The target, a Bacteroides glycosyltransferase or possibly one domain of it: NKFSNVYPTIIFIGRLEPKKQLHNILTAIYLLKKRQVNLNCVFIGNGSDKELLMKKAQELKIDKQVWFYGACYDEKQIAQLIFNADLCLSPGNVGLTSIHALSFGTPVITHNNFSHQMPEFEAIIKGVNGDFFKENDIEDMVTTTKNWFQNHPDKNAELIAHCYKIIDSKYNPYYQISIIKQALKQC

The starting binder, a nanobody of 118 residues: QVQLVESGGGLVQAGGSLRLSCAASRSSFIFNYMGWYRQAPGKQRELVADITKRGKTNYADSVKGRFTIARDNAKNTAYLQMNSLKPEDTAVYYCNAIDLQGIITDLWGQGTQVTVSS

A model of the two together, with the target as the first chain:
């Protein structure tokens, strides 16, 4: 564990690119800290925004609450990092990250502009295994994140089970592979 | 060069009311957050209430139901209506305003004393 504190931890996994709007995660941590809600964050990945994000964390004086892990290609390590996190937060479009996070028991919060989202957002069930905020609305993102942790102060077994349930029933990789194979055979 | 100017503090008997105002001088932009913190002698500065530019409010548990925060974006001013005041509310109240465009700007007023006598 990188952090010397016991704060809940937010995770983001993916390329650290401007379209992911990851600076908003840092802004949210800063604003929540002023409201006496302390959060850590782990960024797993690399990208053009990495240095800018590191600089912003230092400027906001939250750098001790933020871990830039770097890219990780070891699925066991990724699973461990996701499982040990309390929430996956994706300010931009979430894509397959939602399936990945839920598969390892971690709820997901992302924006609610569904016409911009890839279909995987449908795995997120508001109030059960995640939540949604208004796209490009940092104030709503902060409120939604605060409310999530108020209602789920720890990641207990019931919450973890809710995350697994949608994956086991609708996003099972063996089931999805079999559907693709059947479609290709019928062509 | 934007300054926050608090007003409306003073001495009041327990059970009374005060209304604090915070105006942003020499500014035409609208802050993402405006709010109030307080600090009693020997204690840490604590959040009392804040309000977003769209009117979403947040309150400390110790003041819920007694204090109401509001803002007037045209005047770039926030108001804290403090009802049913208790001696425990005695503190210096500081206005805070946050602009999130570009580099985050986090401004503080100089404070106004609120004293609640029994």
């Amino acid at each position: 564990n990188k952090f010397s504190n016991v704060y809940p931890t937010i995770i983001f996994i993916g390329r650290l690119e401007p379209k992911k709007q990851l600076h908003n995660i840092l802004t949210a941590i800063y604003l929540l800290k002023k409201r006496q809600v302390n959060l850590n964050c782990v960024f797993i990945g690399n990208g053009s925004d990495k240095e800018l994000l590191m600089k912003k964390a230092q400027e906001l004086k939250i750098d001790k609450q933020v871990w830039f892990y770097g890219a990780c290609y070891d699925e066991k390590q990724i699973a461990q990092l996701i499982f040990n996190a309390d929430l996956c937060l994706s300010p931009g479009n979430v894509g397959l990250t939602s399936i990945h996070a839920l598969s390892f028991g971690t709820p997901v919060i992302t924006h609610n502009n569904f016409s911009h989202q890839m279909p995987e957002f449908e795995a997120i069930i508001k109030g059960v295994n995640g939540d949604f905020f208004k796209e490009n609305d940092i104030e709503d993102m902060v409120t939604t994140t605060k409310n999530w942790f108020q209602n789920h102060p720890d990641k207990n077994a019931e919450l973890i089970a809710h995350c697994y349930k949608i994956i086991d029933s609708k996003y099972n990789p063996y089931y999805q592979i079999s559907i693709i194979k059947q479609a290709l055979k019928q062509c | 060069q934007v300054q926050l100017v608090e007003s409306g503090g003073g001495l009041v008997q327990a059970g009374g009311s005060l209304r604090l105002s915070c105006a942003a001088s020499r500014s035409s932009f609208i802050f993402n957050y405006m709010g109030w913190y307080r600090q009693a002698p020997g204690k840490q500065r604590e959040l009392v209430a804040d309000i977003t530019k769209r009117g979403k409010t947040n309150y400390a548990d110790s003041v819920k139901g007694r204090f109401t925060i509001a803002r007037d974006n045209a005047k770039n001013t926030a108001y804290l209506q403090m009802n049913s005041l208790k001696p425990e509310d005695t503190a210096v109240y500081y206005c805070n305003a946050i602009d999130l465009q570009g580099i985050i700007t986090d401004l503080w007023g100089q404070g106004t004393q609120v004293t609640v006598s029994s």

The site is mostly helical. On the target, Thr27, Tyr30, Leu31, Leu60 and Ile138 offer surfaces to pack against, among charged residues that include Lys34, Arg35, Asp137, Glu139 and Lys146. Numbering is sequential along each chain, with no antibody scheme applied.

Every structure and binding outcome here is computed, not measured. In each trial, a script edits the incumbent, the best design so far.

The first trial is p.Tyr33Lys, in the binder's CDR1 loop, where the tyrosine rests against the target's Leu31, Arg35 and Glu139. One would expect this variant to bind far more weakly than the incumbent. It finds no reliable placement on the target. Lysine might complement the glutamate, but losing a broad aromatic ring probably costs much more.

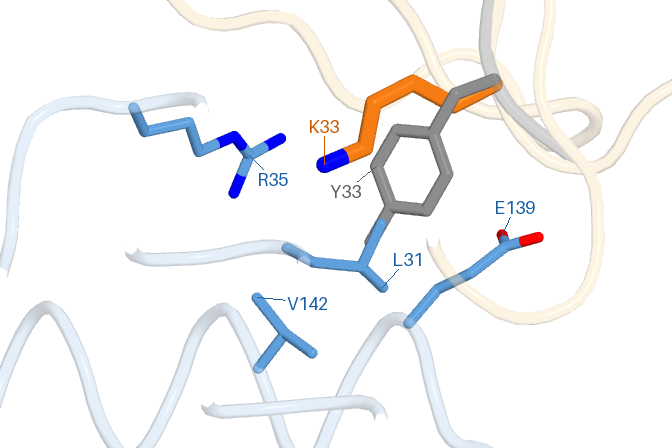
The p.Tyr33Lys variant laid onto the incumbent's pose, with the old side chain gray, the new one orange, and target residues Leu31, Arg35, Glu139 and Val142 blue. In every panel, a dashed line is a polar contact in that particular model; the text counts only contacts that most of the models share.

Next, p.Tyr33Gln puts a neutral amide in place of the same ring, beside target Leu31, Arg35 and Glu139. Relative to the incumbent, the edit greatly weakens the predicted association. Again the binding geometry is uncertain. Glutamine adds no charge, which points to the missing ring as the shared problem.

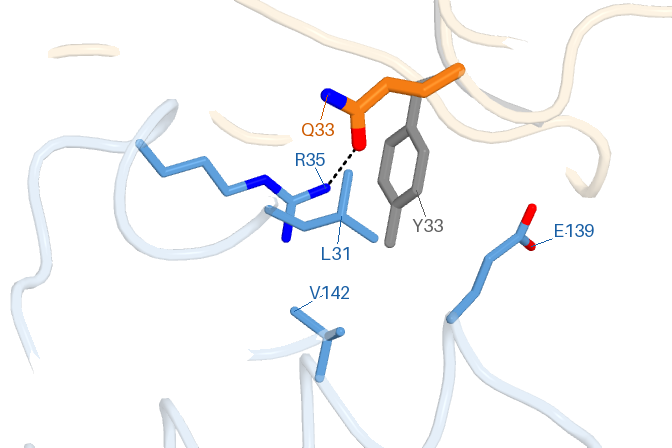
The p.Tyr33Gln edit beside target Leu31, Arg35, Glu139 and Val142.

The edit p.Tyr33Ser offers those three target residues a small side chain that still carries a hydroxyl. With it in place, computed binding is much weaker than for the incumbent. No dependable complex emerges, presumably because serine is too short to cover the surface that tyrosine does.

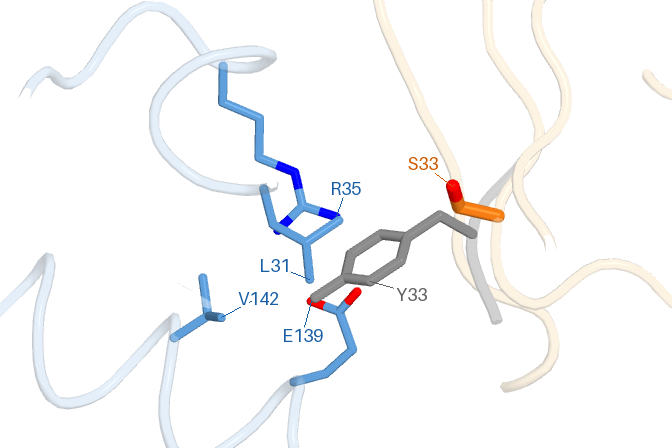
The p.Tyr33Ser edit with target Leu31, Arg35, Glu139 and Val142.

Over in the binder's CDR3, p.Ile104Ser replaces an isoleucine that lies against the target's Thr27 and Leu60. For this binder, the edit is predicted to hinder binding severely. The variant cannot be positioned with confidence. A small polar residue likely leaves this nonpolar patch uncovered, and the starting design remains the incumbent.

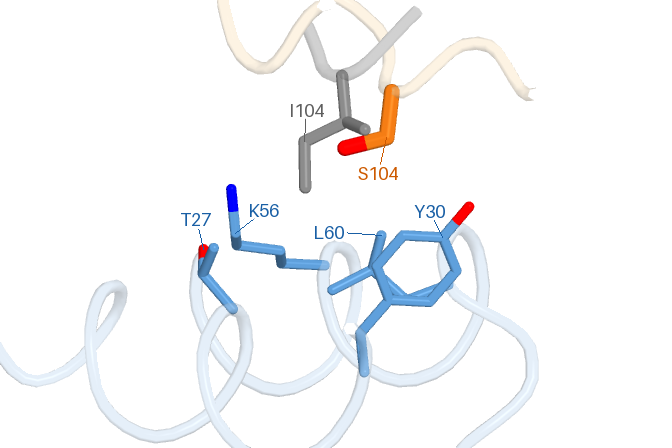
The p.Ile104Ser edit near target Thr27, Tyr30, Lys56 and Leu60.

In CDR2, p.Lys53Ser shortens a lysine that only grazes target Glu139. Between the incumbent and this variant, the better predicted binder is the variant. Its Ser53 hydrogen bonds to that glutamate, and binder Asn32 gains packing against it too. A short hydroxyl side chain seems to meet the carboxylate better than a long, flexible amine, despite lysine's complementary charge. The edit is carried forward.

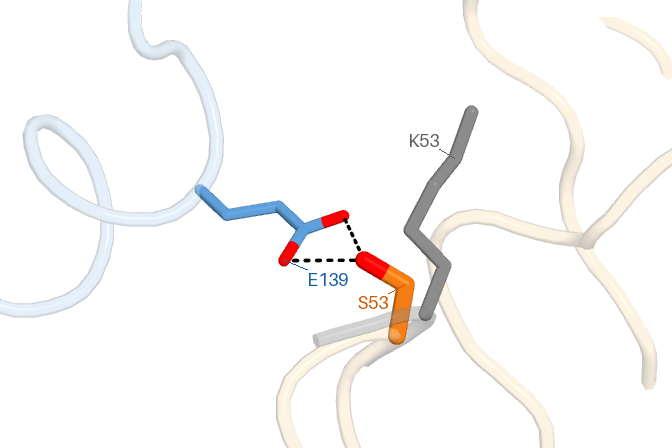
The p.Lys53Ser edit next to target Glu139.

One residue along comes p.Arg54Lys. The binder's arginine forms a salt bridge with target Asp137 and sits near the like charge of target Lys134. With this edit, the binder's modeled hold on the target tightens. Lysine keeps the bridge without that close approach, and binder Tyr37 gains a hydrogen bond to the backbone of target Lys34. Reduced repulsion is a plausible reason, and Lys54 joins the incumbent.

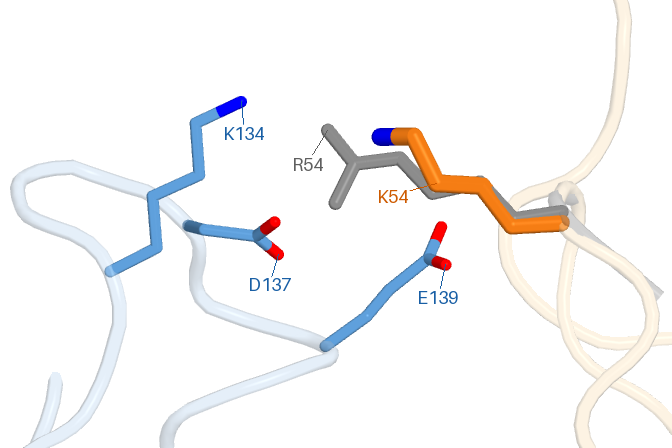
The p.Arg54Lys edit with target Lys134, Asp137 and Glu139.

At the base of CDR3, p.Asn96Lys changes an asparagine that makes only glancing contact with target Lys34. One would expect the variant to bind much more weakly than the incumbent. It has no trustworthy pose to inspect, but a longer, positive side chain could crowd and repel the target's lysine.

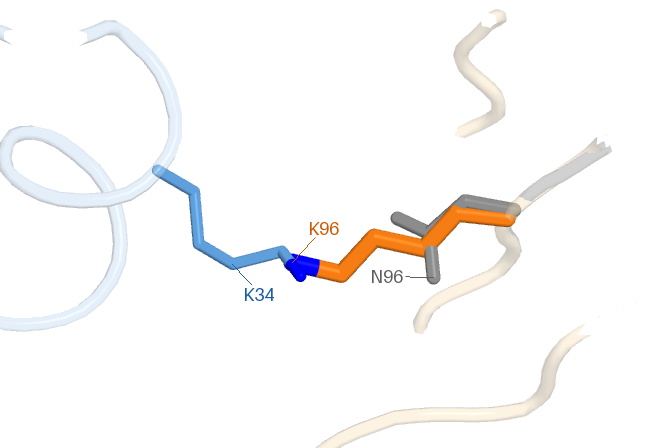
The p.Asn96Lys variant laid onto the incumbent's pose, beside target Lys34.

Further along CDR3, p.Asp106Tyr replaces an aspartate that hydrogen bonds to target Tyr30 and forms a salt bridge with target Lys34. Relative to the incumbent, the edit sharply weakens the computed association. No convincing arrangement of the two chains results. Tyrosine has no negative charge to offer the lysine, and its bulk may fit poorly too.

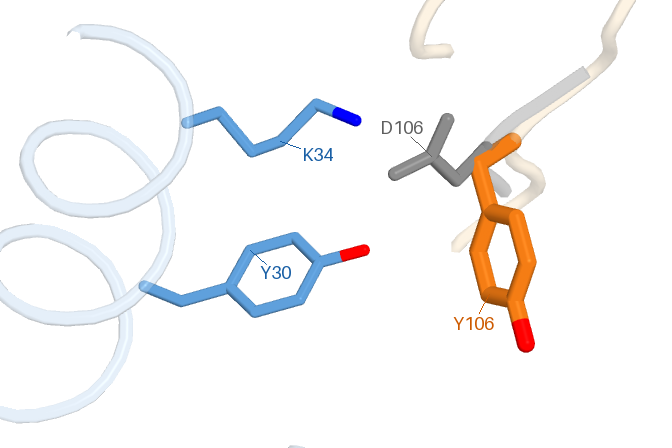
The p.Asp106Tyr variant laid onto the incumbent's pose, with target Tyr30 and Lys34.

Back in CDR2, p.Ser53Ala removes the hydroxyl from a serine that hydrogen bonds to target Glu139 through both backbone and side chain. With alanine in place, predicted binding is weaker than for the incumbent. The new residue just brushes the glutamate. Smallness alone is apparently not enough here, and the hydroxyl likely secures the contact.

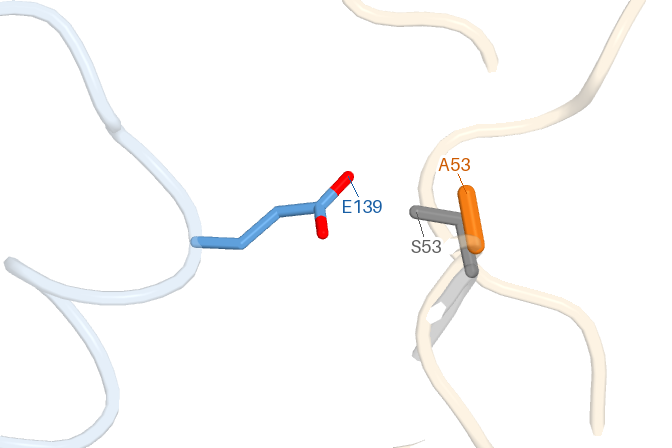
The p.Ser53Ala edit beside target Glu139.

The edit p.Tyr33Ile swaps the CDR1 ring spanning target Leu31, Arg35 and Glu139 for a branched hydrocarbon. For this binder, it is predicted to hinder binding greatly. Isoleucine packs only against the leucine, while binder Asn32 loses its packing on target Glu139 and binder Ser53 loses its hydrogen bonds there. This suggests that the ring also helps seat its neighbors, something hydrophobicity alone does not do.

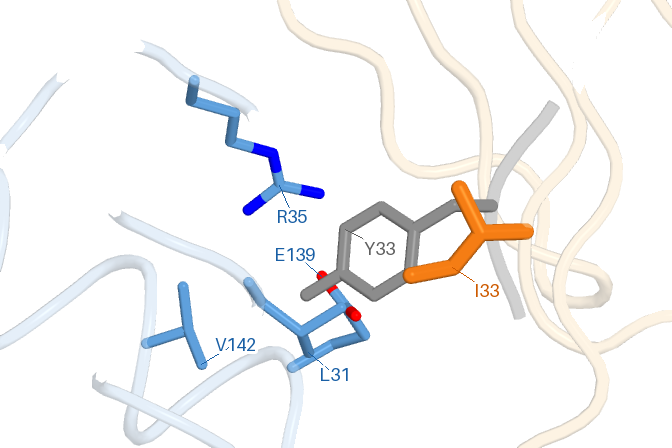
The p.Tyr33Ile edit among target Leu31, Arg35, Glu139 and Val142.

Next door, p.Asn32Arg replaces an asparagine that both hydrogen bonds to target Glu139 and rests against it. Of the two designs, the better modeled binder is the incumbent, by a wide margin. Arginine merely skims target Ile138, and the interface rearranges. Binder Tyr33 and Thr52 make new contacts with target Glu139, as does binder Arg45 with target Gln36. However, the tyrosine comes away from target Arg35, and binder Ser53 loses its bonds to the glutamate. Arginine is probably too long for this spot.

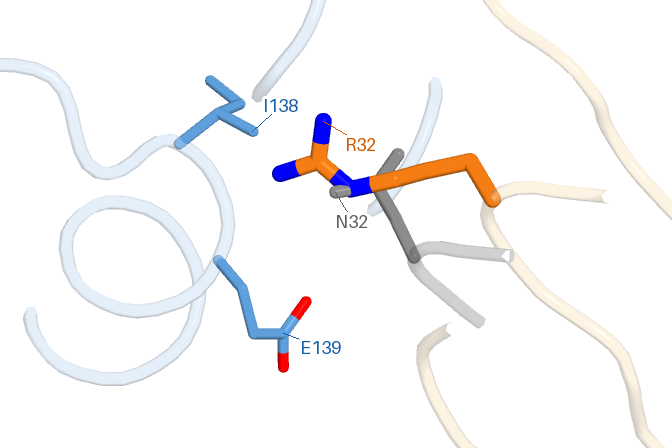
The p.Asn32Arg edit near target Ile138 and Glu139.

With p.Ser53Tyr, the CDR2 serine that hydrogen bonds to target Glu139 becomes an aromatic residue, still bearing a hydroxyl. The binder's predicted hold on the target loosens drastically. There is no well-defined bound pose. The ring likely carries the hydroxyl too far out to reproduce serine's short-range bond.

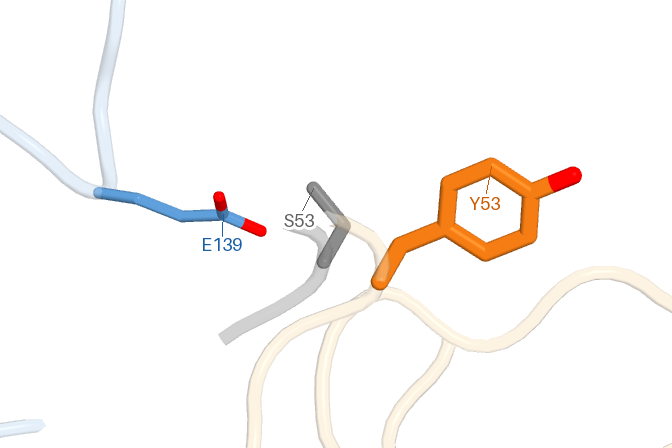
The p.Ser53Tyr edit with target Glu139.

The edit p.Lys54Ser puts a small, neutral residue where the binder's lysine pairs with target Asp137. One would expect this variant to bind about as tightly as the incumbent. The salt bridge disappears, and serine scarcely reaches target Glu139. Meanwhile, binder Lys56 trades packing on target Thr143 for a salt bridge with target Asp140. The new pair may compensate, or the old one may contribute little. The incumbent keeps Lys54.

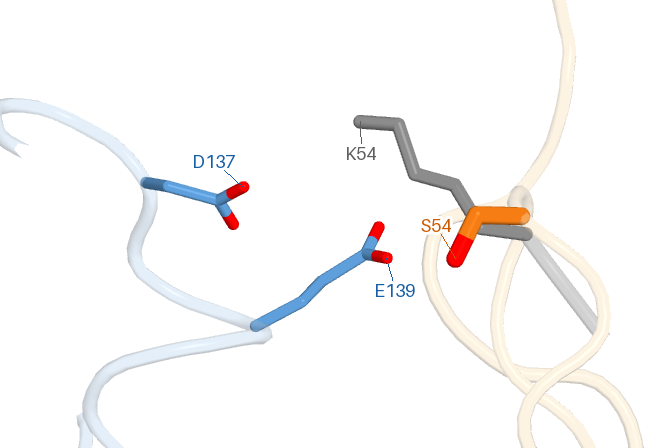
The p.Lys54Ser edit beside target Asp137 and Glu139.

In CDR3, p.Asp99Leu replaces an aspartate that has no consistent contact with the target. Relative to the incumbent, the edit strengthens the predicted association. Leucine makes no lasting contact either, and binder Leu100 actually loses its packing against target Leu31. The contacts do not explain the gain, though altered loop shape or overall charge might. Leu99 is carried forward.

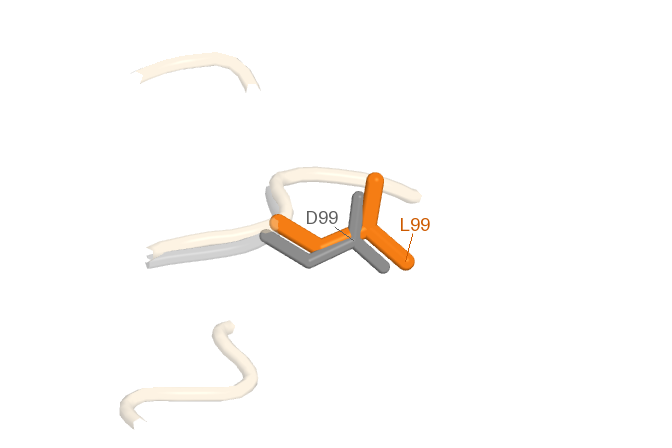
The p.Asp99Leu edit, with no target residue close enough to be drawn.

In CDR1, p.Asn32Ser substitutes a shorter polar residue for the asparagine that packs and hydrogen bonds with target Glu139. With it in place, computed binding is weaker than for the incumbent. Serine retains both kinds of contact, so these alone leave the drop unexplained. The amide may simply have a better reach.

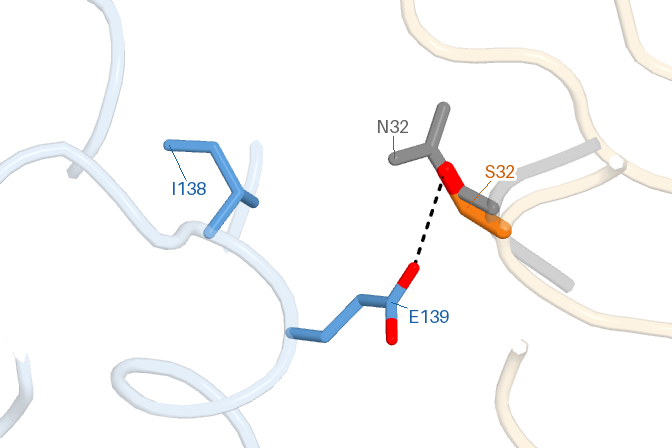
The p.Asn32Ser edit with target Ile138 and Glu139.

The edit p.Tyr33Phe takes the hydroxyl off the binder ring that covers target Leu31, Arg35 and Glu139. For this binder, it is predicted to hinder binding, though less severely than the other replacements here. Phenylalanine keeps the same packing partners, and binder Asp106 adds packing against target Lys34. The ring appears to do most of the work, with the hydroxyl adding something the contacts do not reveal.

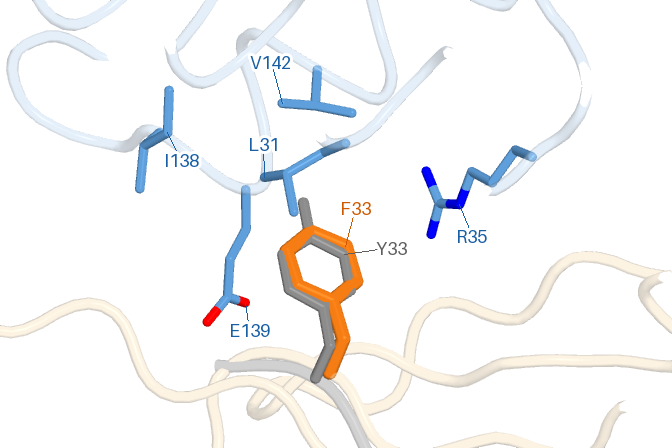
The p.Tyr33Phe edit among target Leu31, Arg35, Ile138, Glu139 and Val142.

The best design overall carries p.Lys53Ser, p.Arg54Lys and p.Asp99Leu. It is predicted to bind far better than the starting nanobody, with a confidently modeled interface.

Its sequence: QVQLVESGGGLVQAGGSLRLSCAASRSSFIFNYMGWYRQAPGKQRELVADITSKGKTNYADSVKGRFTIARDNAKNTAYLQMNSLKPEDTAVYYCNAILLQGIITDLWGQGTQVTVSS

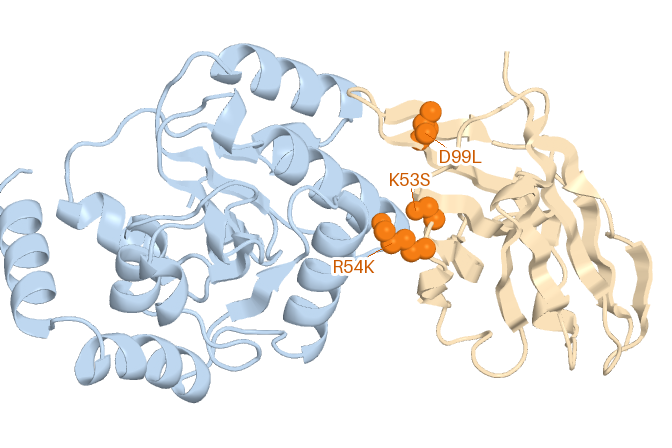
The whole final complex, with the target pale blue, the binder pale orange, and the side chains that differ from the start as orange spheres.

So what does this target want from a binder? The predictions favor an aromatic ring at binder position 33, preferably tyrosine, lying across target Leu31, Arg35 and Glu139. Around that glutamate they favor compact hydrogen bond donors, the binder's Asn32 and Ser53. In CDR3 they favor nonpolar Ile104 against target Thr27, Tyr30 and Leu60, and acidic Asp106 facing target Tyr30 and Lys34.

Binder position 54 is more forgiving: lysine is preferred to arginine, and serine does about as well as lysine. At binder position 99, leucine is preferred to aspartate for reasons that remain unclear. The modeled interface also pairs binder Asp50 with target Arg35 and binder Asn58 with target Lys146, with further packing from the binder's Tyr37, Leu47, Ile98 and Leu100, though no trial tests those positions.

The predictions argue against losing the binder's ring at 33, placing bulky residues at 32 or 53, trading the hydrophobe at 104 for serine or the acid at 106 for tyrosine, and putting lysine at 96 beside the target's own Lys34. Near target Glu139 especially, they reward a side chain of suitable length and shape over one that merely carries the opposite charge.